A phenylalanine in a surface loop, with an aspartate two positions before it and a leucine two after, distinguished the site examined here. It belonged to BUD32, a subunit of the EKC/KEOPS complex, from Sordariomycetes, and the starting binder was a 63-residue miniprotein. All structures and binding effects described here were predicted by computation, not measured in the laboratory.

Target sequence: MLDCGSSCILERVSPGVALKQPVVYLGQTEVDERVANCFSVERQILKRLGHHPRIVRFLGLQGEGILLTEASHGNLQAYLDSHPSTGLGQRLTWCLQVAEAIDYIHSRGVVHSDLRPANLLVHETMPGALDLQLCDFGGSVCQDLGLDGFSLPDGPFYSPVFENESSTLLDIFGMGSLFYTILTGRWPYKTSPGRFAKVDDRLDWEERIVYPNFKAGRFPDVEQLPGGNVILKCWMRQFATARDALAALEEALPVTSSSSIHDGLDNSTKTMGAPDLSDDSRNIQDTAA

Starting binder sequence: MKEEELKKAVEKIQKKLEKLLGKPAKVRSKYGGRIFEFSPKDWRELTPKDKKELIFFIKRVFN

Predicted complex (target, then binder):
């Protein structure tokens, strides 16, 4: 894979701390200009964002590398695929946390431009509390800092109506697809959870099914989903800001009066033994985005 | 990646880059397809919008 993620190494350097650094092969004399730009963009954006509970924790720099806290439960795509029984309360909390994350980065002048479930980390912040942290800003945009990592999302997290331009509206569109995926366990238009076995099948599906429908203003049925109208408004570009989408989601969901935490009606005792799907950097599905 | 698939991927990426540039270009793969190499000058000539289109295309060729 040739995105910024596949051009880097992620190494655990101490308990709970990972170092993200560019891949340098034997005989290579300099880091690729594109990869170097992605690391420069990510460093500066992480500094701009500072500490926030919905954002991966930036710990500092080590050489050309970026020190981050390690999430306890891997990325959201892998988590949803391996935990289909995840309860509705958790799914609703995660939808709110995605909206909180996007609202925050937009308030700091940052457009993520590569939203997908693999770029949300699942972290146990307290016993029984699995919270999301947005990550991977190497492809992102911050106009007032002159930063562009040149990423676009793919699959149903993108629409050709955006004509290869990064914007807050592109992020809000992708947020709608994230809500759908969190609530259903599947990507918009996909008949089953998980990933495609063949790359060519996924590309064909995008070209024949996903993108023509999005261009025509047709979207998956959300009538039976909590917050389904909010999902539709994200896809139809009917929110001017992520804050408006967050407020609409808070209003639509039955269990929250707050933008930041798990709902107060979730009375289930979380098992402390939730499967650890450890970071497996050999996951080819991560490179398919 | 199999050698045949890698050669096809290189050819697809090269054609895409040439279309975006409007002139001939050369693309090579290195390290078993983990890196696709082309001229830094060609990269710099692309508009931001075309850079995004090229990266989007490359991601899809390898998935």
């Amino acid at each position: 894979m040739l995105d910024c993620g596949s051009s880097c190494i992620l190494e655990r350097v101490s308990p709970g701390v990972a170092l993200k650094q560019p891949v340098v092969y034997l005989g290579q004399t300099e880091v690729d200009e594109r990869v170097a730009n992605c690391f420069s963009v990510e460093r500066q954006i992480l500094k701009r964002l500072g500490h926030h509970p919905r954002i991966v924790r930036f710990l500092g720099l080590q050489g050309e590398g970026i020190l981050l806290t390690e999430a306890s439960h891997g990325n959201l795509q892998a988590y949803l695929d391996s935990h289909p029984s995840t309860g509705l309360g958790q799914r609703l909390t995660w939808c709110l946390q995605v909206a909180e994350a996007i609202d925050y980065i937009h308030s700091r002048g940052v457009v993520h431009s590569d939203l997908r479930p693999a770029n949300l980390l699942v972290h146990e912040t307290m016993p029984g509390a699995l919270d999301l942290q947005l990550c991977d800003f190497g492809g992102s945009v911050c106009q007032d800092l002159g930063l562009d990592g040149f990423s676009l999302p793919d699959g149903p997290f993108y629409s050709p109506v955006f004509e290869n331009e990064s914007s807050t509206l592109l992020d809000i569109f992708g947020m709608g697809s994230l809500f759908y995926t969190i609530l259903t366990g599947r990507w918009p238009y996909k008949t089953s959870p998980g990933r495609f076995a063949k790359v060519d099948d996924r590309l064909d599906w995008e070209e024949r099914i996903v993108y023509p429908n999005f261009k025509a203003g047709r979207f998956p049925d959300v009538e039976q989903l909590p917050g389904g109208n909010v999902i539709l408004k994200c896809w139809m570009r009917q929110f001017a800001t992520a804050r408006d989408a967050l407020a609409a989601l808070e209003e639509a969901l039955p269990v929250t009066s707050s933008s930041s935490i798990h709902d107060g009606l979730d009375n289930s005792t979380k098992t402390m033994g939730a499967p650890d799907l450890s970071d497996d950097s050999r996951n080819i599905q991560d490179t398919a985005a | 990646m199999k050698e045949e698939e890698l050669k096809k991927a290189v050819e697809k990426i090269q054609k895409k880059l040439e279309k975006l540039l409007g002139k001939p270009a050369k693309v090579r793969s290195k390290y078993g397809g983990r890196i696709f190499e082309f001229s830094p000058k060609d990269w710099r000539e692309l508009t931001p919008k075309d850079k995004k289109e090229l990266i989007f295309f490359i991601k899809r060729v390898f998935n």

In the starting model, the binder's third helix lay along this loop, around target F150, while its second helix and a binder loop met the region around target Y25 and E33. Each design was made from, and compared with, the best sequence so far, termed the parent sequence. All mutations refer to the binder.

## Design 1: K51F

K51F amounted to a large downgrade in predicted binding. The lysine, in the third helix, had rested against target F150, whereas the mutant could not be placed reliably on the target. A flexible, charged side chain apparently suited this position better than a rigid ring, despite the aromatic neighbour.

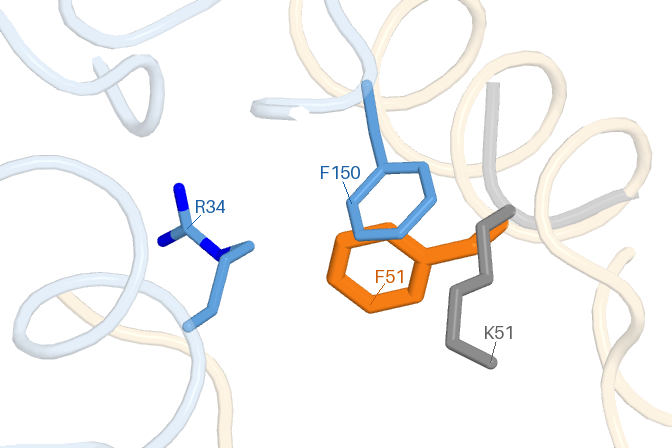
K51F overlaid on the parent pose near target R34 and F150, with the old side chain gray, the new one orange and target residues blue. Dashes in these pictures mark polar contacts in a single prediction; the discussion ignores those that don't recur across predictions.

## Design 2: R34F and F62I

Within the binder, R34F and F62I together left predicted affinity essentially unaltered. Loop position 34 exchanged a hydrogen bond and packing with target Y25 for glancing contacts, and position 62, in the third helix, lost a marginal contact with target V199. Neither original interaction appeared essential, and the parent sequence was retained.

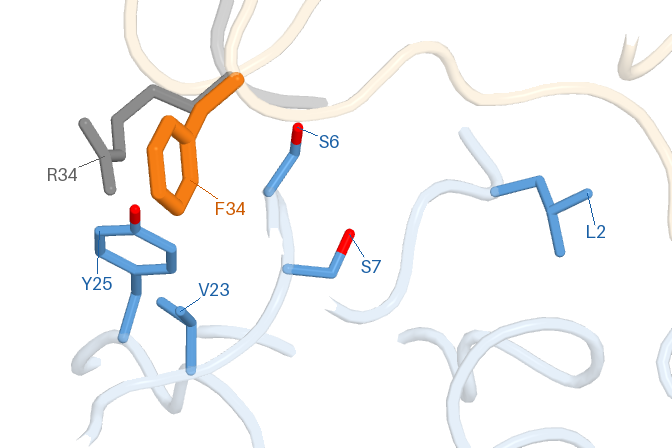
Binder R34F beside target S6, S7, V23 and Y25.

## Design 3: I35D

With I35D, affinity was predicted to increase greatly. The loop isoleucine had leaned on target Y25; the aspartate instead lay against target S6 and formed a salt bridge with target R34, despite the like charge of target D32 nearby. In the first helix, binder K8 and K12 also gained salt bridges to target D200, so the benefit may have extended beyond the local charge pairing. This design became the parent sequence.

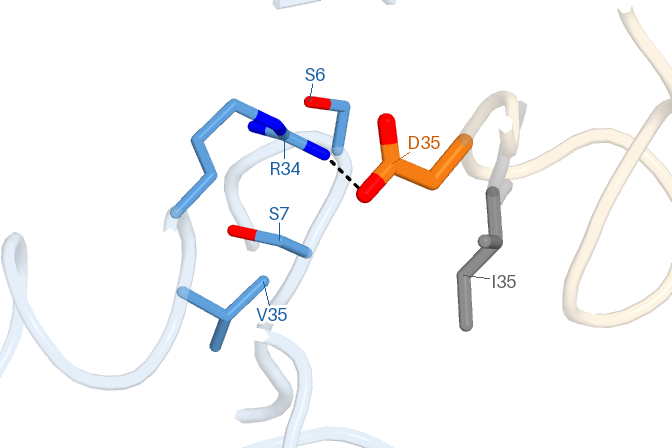
I35D with target S6, S7, R34 and V35, the old binder overlaid on the new pose.

## Design 4: K30R, D35E and K52E

K30R, D35E and K52E together represented a severe downgrade in modelled binding. No dependable complex emerged. The two loop mutations conserved charge, but K52E reversed it in the third helix, where the lysine had paired with target D148. That reversal was a plausible cause, although this design could not separate the three.

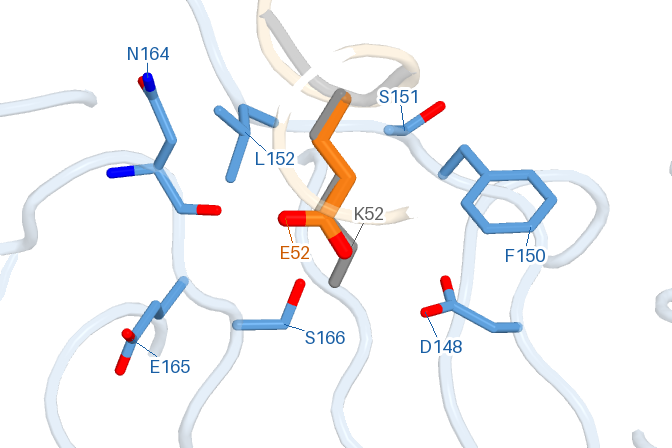
K52E overlaid on the parent pose among target D148, F150, L152 and S166.

## Design 5: N63Q

The N63Q change made no appreciable difference to computed affinity. The terminal asparagine had hydrogen-bonded to the backbone of target F196, while the longer glutamine settled against target R202. One peripheral contact seemed to substitute for another, and the mutation was not kept.

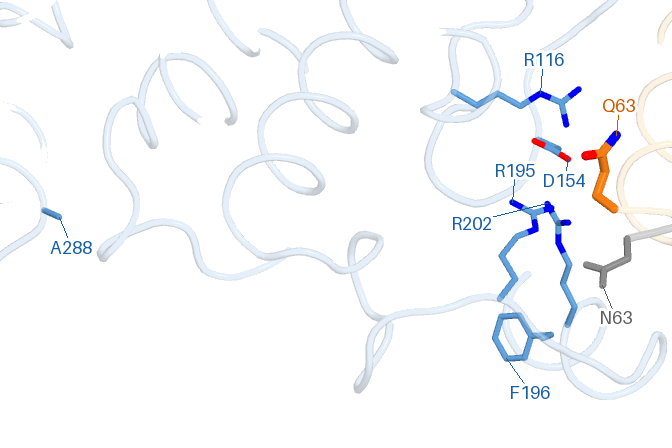
N63Q near target R195, F196 and R202.

## Design 6: K52E

With K52E alone, affinity was expected to fall sharply. The lysine had combined a salt bridge to target D148, a hydrogen bond to S166 and packing against F150 and L152. The mutant had no credible bound arrangement, probably because glutamate brought negative charge to an already acidic patch. This mutation was thus sufficient to account for Design 4.

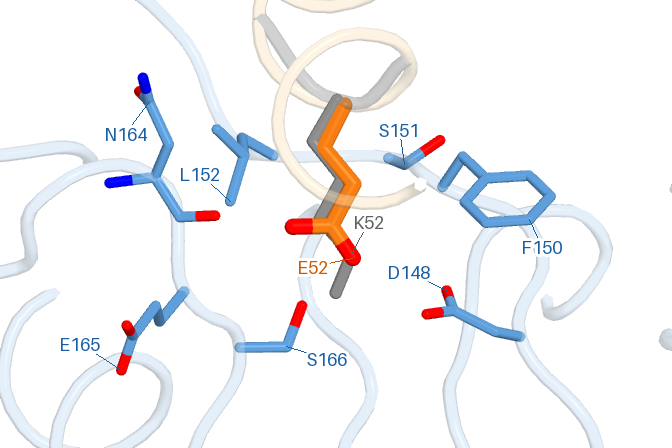
K52E overlaid on the parent pose near target D148, F150, L152 and E165.

## Design 7: R44A

R44A registered as a clear downgrade in predicted binding. The arginine, in the second helix, had formed a salt bridge with target E33, which alanine had neither the reach nor the charge to replace. Binder K12 also lost its packing against target V199 and L203. The salt bridge appeared worth preserving.

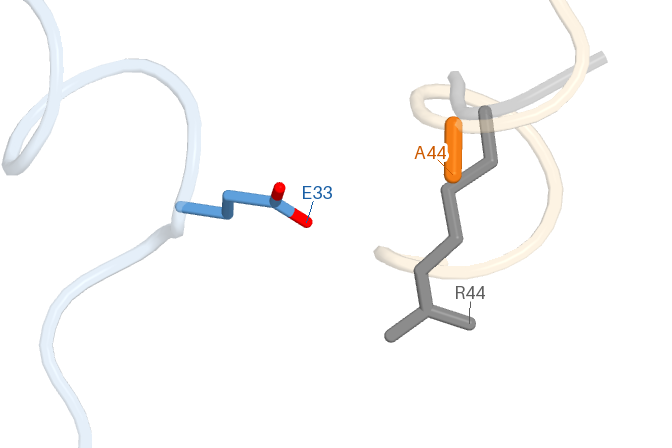
R44A opposite target E33.

## Design 8: E5Q, K49I and F56Y

Combined in the binder, E5Q, K49I and F56Y greatly decreased predicted affinity. Position 5, in the first helix, lost its hydrogen bond to the backbone of target V199, and position 49, in the third, lost one to the backbone of target E163. Y56 hydrogen-bonded to target Y211 but gave up the phenylalanine's contact with Y158. The lost bonds may have outweighed the new one, though no single mutation could be blamed.

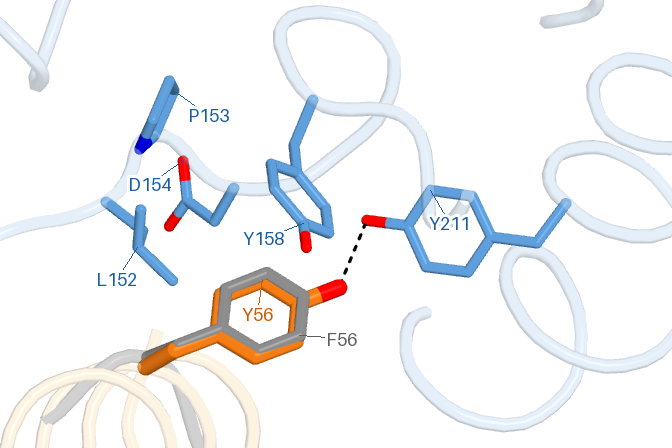
F56Y among target L152, P153, D154, Y158 and Y211.

## Design 9: R34K, K52R and F56Q

Given R34K, K52R and F56Q, affinity was expected to increase. Binder position 34 remained at the fringe of the interface. R52 preserved the salt bridge to target D148 and the packing against F150 and L152, while its hydrogen bond moved from S166 to the N164 backbone. Q56, in the third helix, still lay against target L152, D154 and Y158 and added a hydrogen bond to the P153 backbone, which phenylalanine could not offer. All three mutations entered the parent sequence, their individual contributions unresolved.

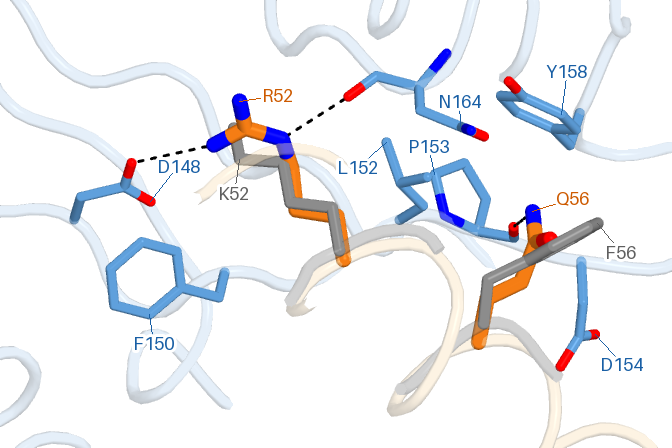
K52R and F56Q with target D148, F150, L152, P153, Y158 and N164.

## Design 10: Y31L and R52F

Y31L with R52F constituted a major downgrade in computed binding. The model found no convincing placement for this binder. The loop tyrosine had only grazed target V24 and Y25, making the loss of R52 and its salt bridge to target D148 the likelier cause. That reading agreed with K52E, although R52F was not isolated.

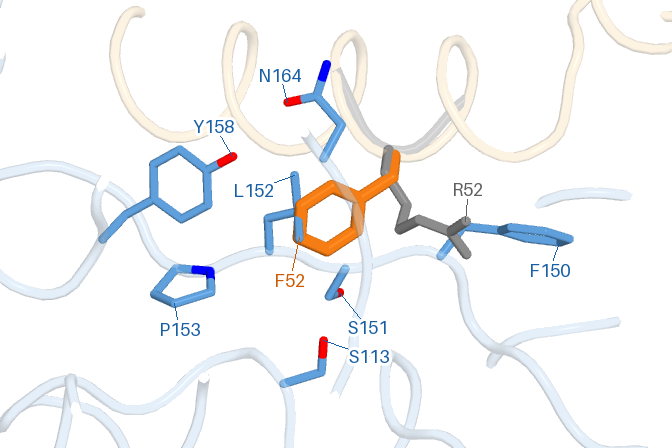
R52F overlaid on the parent pose near target F150, L152 and N164.

## Design 11: Q56F

The reversion Q56F markedly decreased the binder's predicted affinity. Phenylalanine still touched target L152 and Y158, but the contact with D154 and the hydrogen bond to the P153 backbone disappeared. The binder also shifted, breaking the salt bridge between its K12 and target D200. In this background, the glutamine's amide seemed to hold the helix in register better than a ring did.

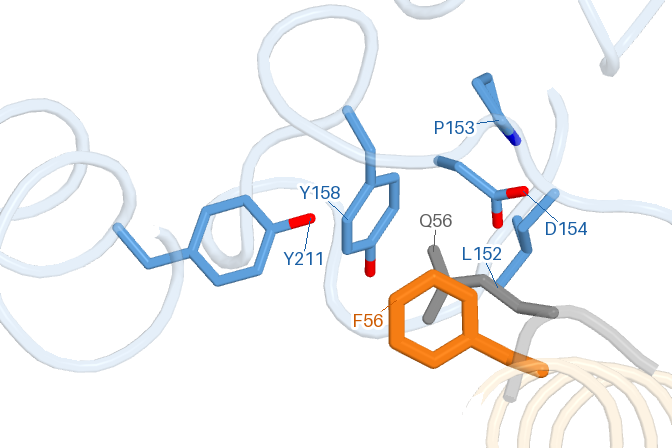
Q56F among target L152, P153, D154 and Y158.

## Design 12: P40N and I55N

With P40N and I55N, affinity was predicted to rise. Both original residues had merely brushed the target. N40, in the second helix, hydrogen-bonded to target E30 and the backbones of V31 and E33, while N55, in the third, bonded to target R34 and the F150 backbone. The amides appeared to satisfy polar groups that nonpolar side chains could not. The pair was carried forward, with neither tested alone.

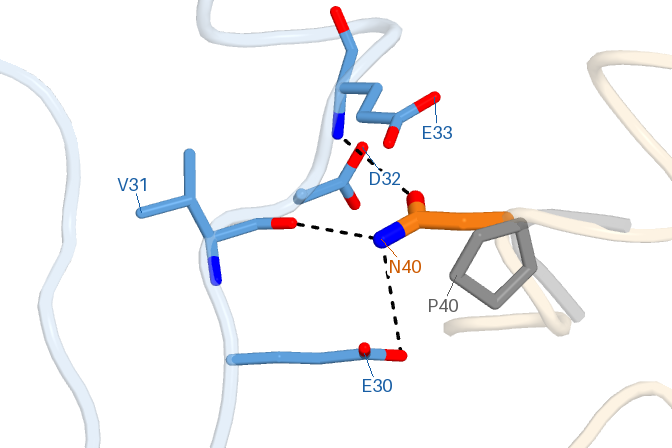
P40N beside target E30, V31, D32 and E33.

## Design 13: Y31N and K51R

Y31N and K51R were jointly neutral for predicted binding. N31 sat more closely against target Y25 than the tyrosine had, and R51 maintained the lysine's contact with target F150. Set beside K51F, this suggested that position 51 accepted either long basic side chain. The parent sequence stood.

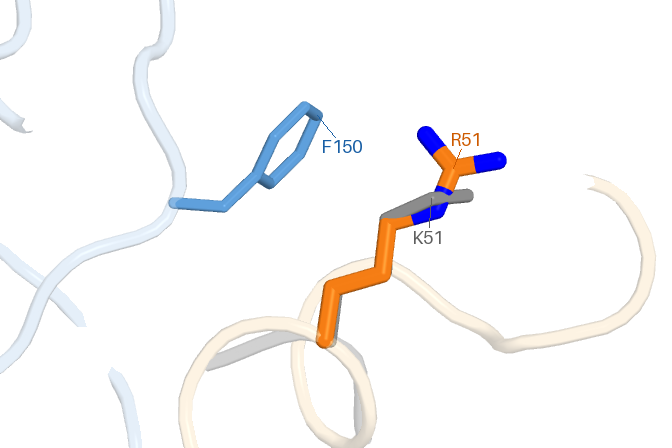
K51R against target F150.

## Design 14: K12R and K30V

Within the binder, K12R and K30V scarcely altered modelled affinity. R12 kept the salt bridge to target D200 while its packing moved from L203 to V199, and V30 rested on target Y25 as the lysine had. The main interactions survived, which probably explained the tolerance, and neither mutation was adopted.

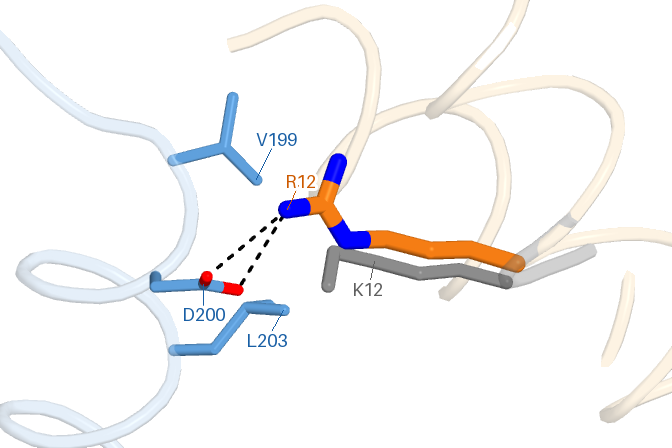
K12R near target V199, D200 and L203.

## Design 15: E37T and N63Q

Following E37T and N63Q, affinity was expected to stay about level. Loop position 37 made no persistent target contact with either side chain. Q63 retained the hydrogen bond to the backbone of target F196 but lost that to R202, apparently at little cost. The parent sequence was unchanged.

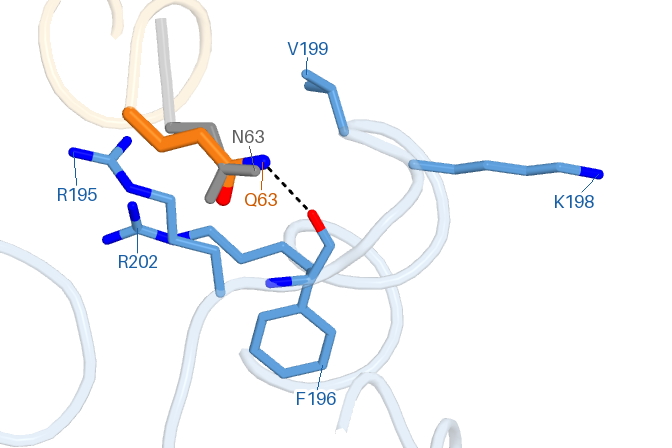
N63Q beside target F196, V199 and R202.

## Design 16: Y31N, F36I and N63Q

Y31N, F36I and N63Q together proved neutral for computed binding. The backbone of N31 hydrogen-bonded to target Y25, whereas binder D35 lost its contacts with that residue. I36 gave up the phenylalanine's packing against target G5, and Q63 still bonded to the target F196 backbone. These gains and losses seemed to balance, and the mutations were set aside.

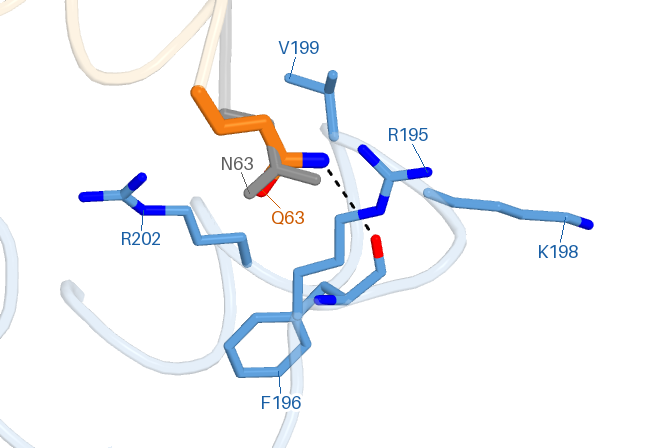
N63Q with target R195, F196 and R202.

## The resulting binder and its interface

Design 12 was the best overall, carrying R34K, I35D, P40N, K52R, I55N and F56Q. Its interface was modelled with confidence, and its predicted binding far exceeded that of the starting binder.

Final binder sequence: MKEEELKKAVEKIQKKLEKLLGKPAKVRSKYGGKDFEFSNKDWRELTPKDKRELNQFIKRVFN

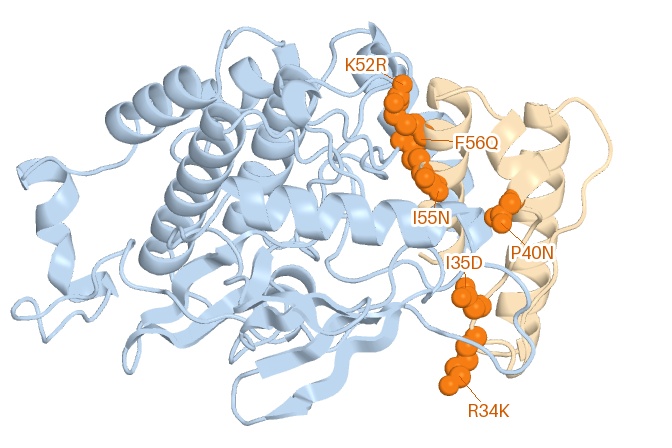
The final complex, with the target pale blue, the binder pale orange and side chains differing from the start shown as orange spheres.

The predictions favored a third helix with long basic side chains at binder positions 51 and 52, lying against target F150, with position 52 also pairing with D148. They favored amides able to reach the target's backbone: glutamine at 56 and, as a pair, asparagines at 40 and 55. Aspartate was preferred to isoleucine at 35, where it finally hydrogen-bonded to target S7 and Y25, and arginine to alanine at 44, opposite target E33. Binder K12, K59 and R60 supplied further salt bridges to target D200, D114 and the E206/E207 pair, respectively, although the last two positions were never varied.

Binder positions 30, 31, 34, 36, 37, 62 and 63 appeared comparatively permissive. The predictions argued against an acid at 52, and against phenylalanine at 51, 56 and probably 52. Despite its own aromatic residues, this largely acidic site was best matched in the models by flexible positive charges and well-placed hydrogen bonds.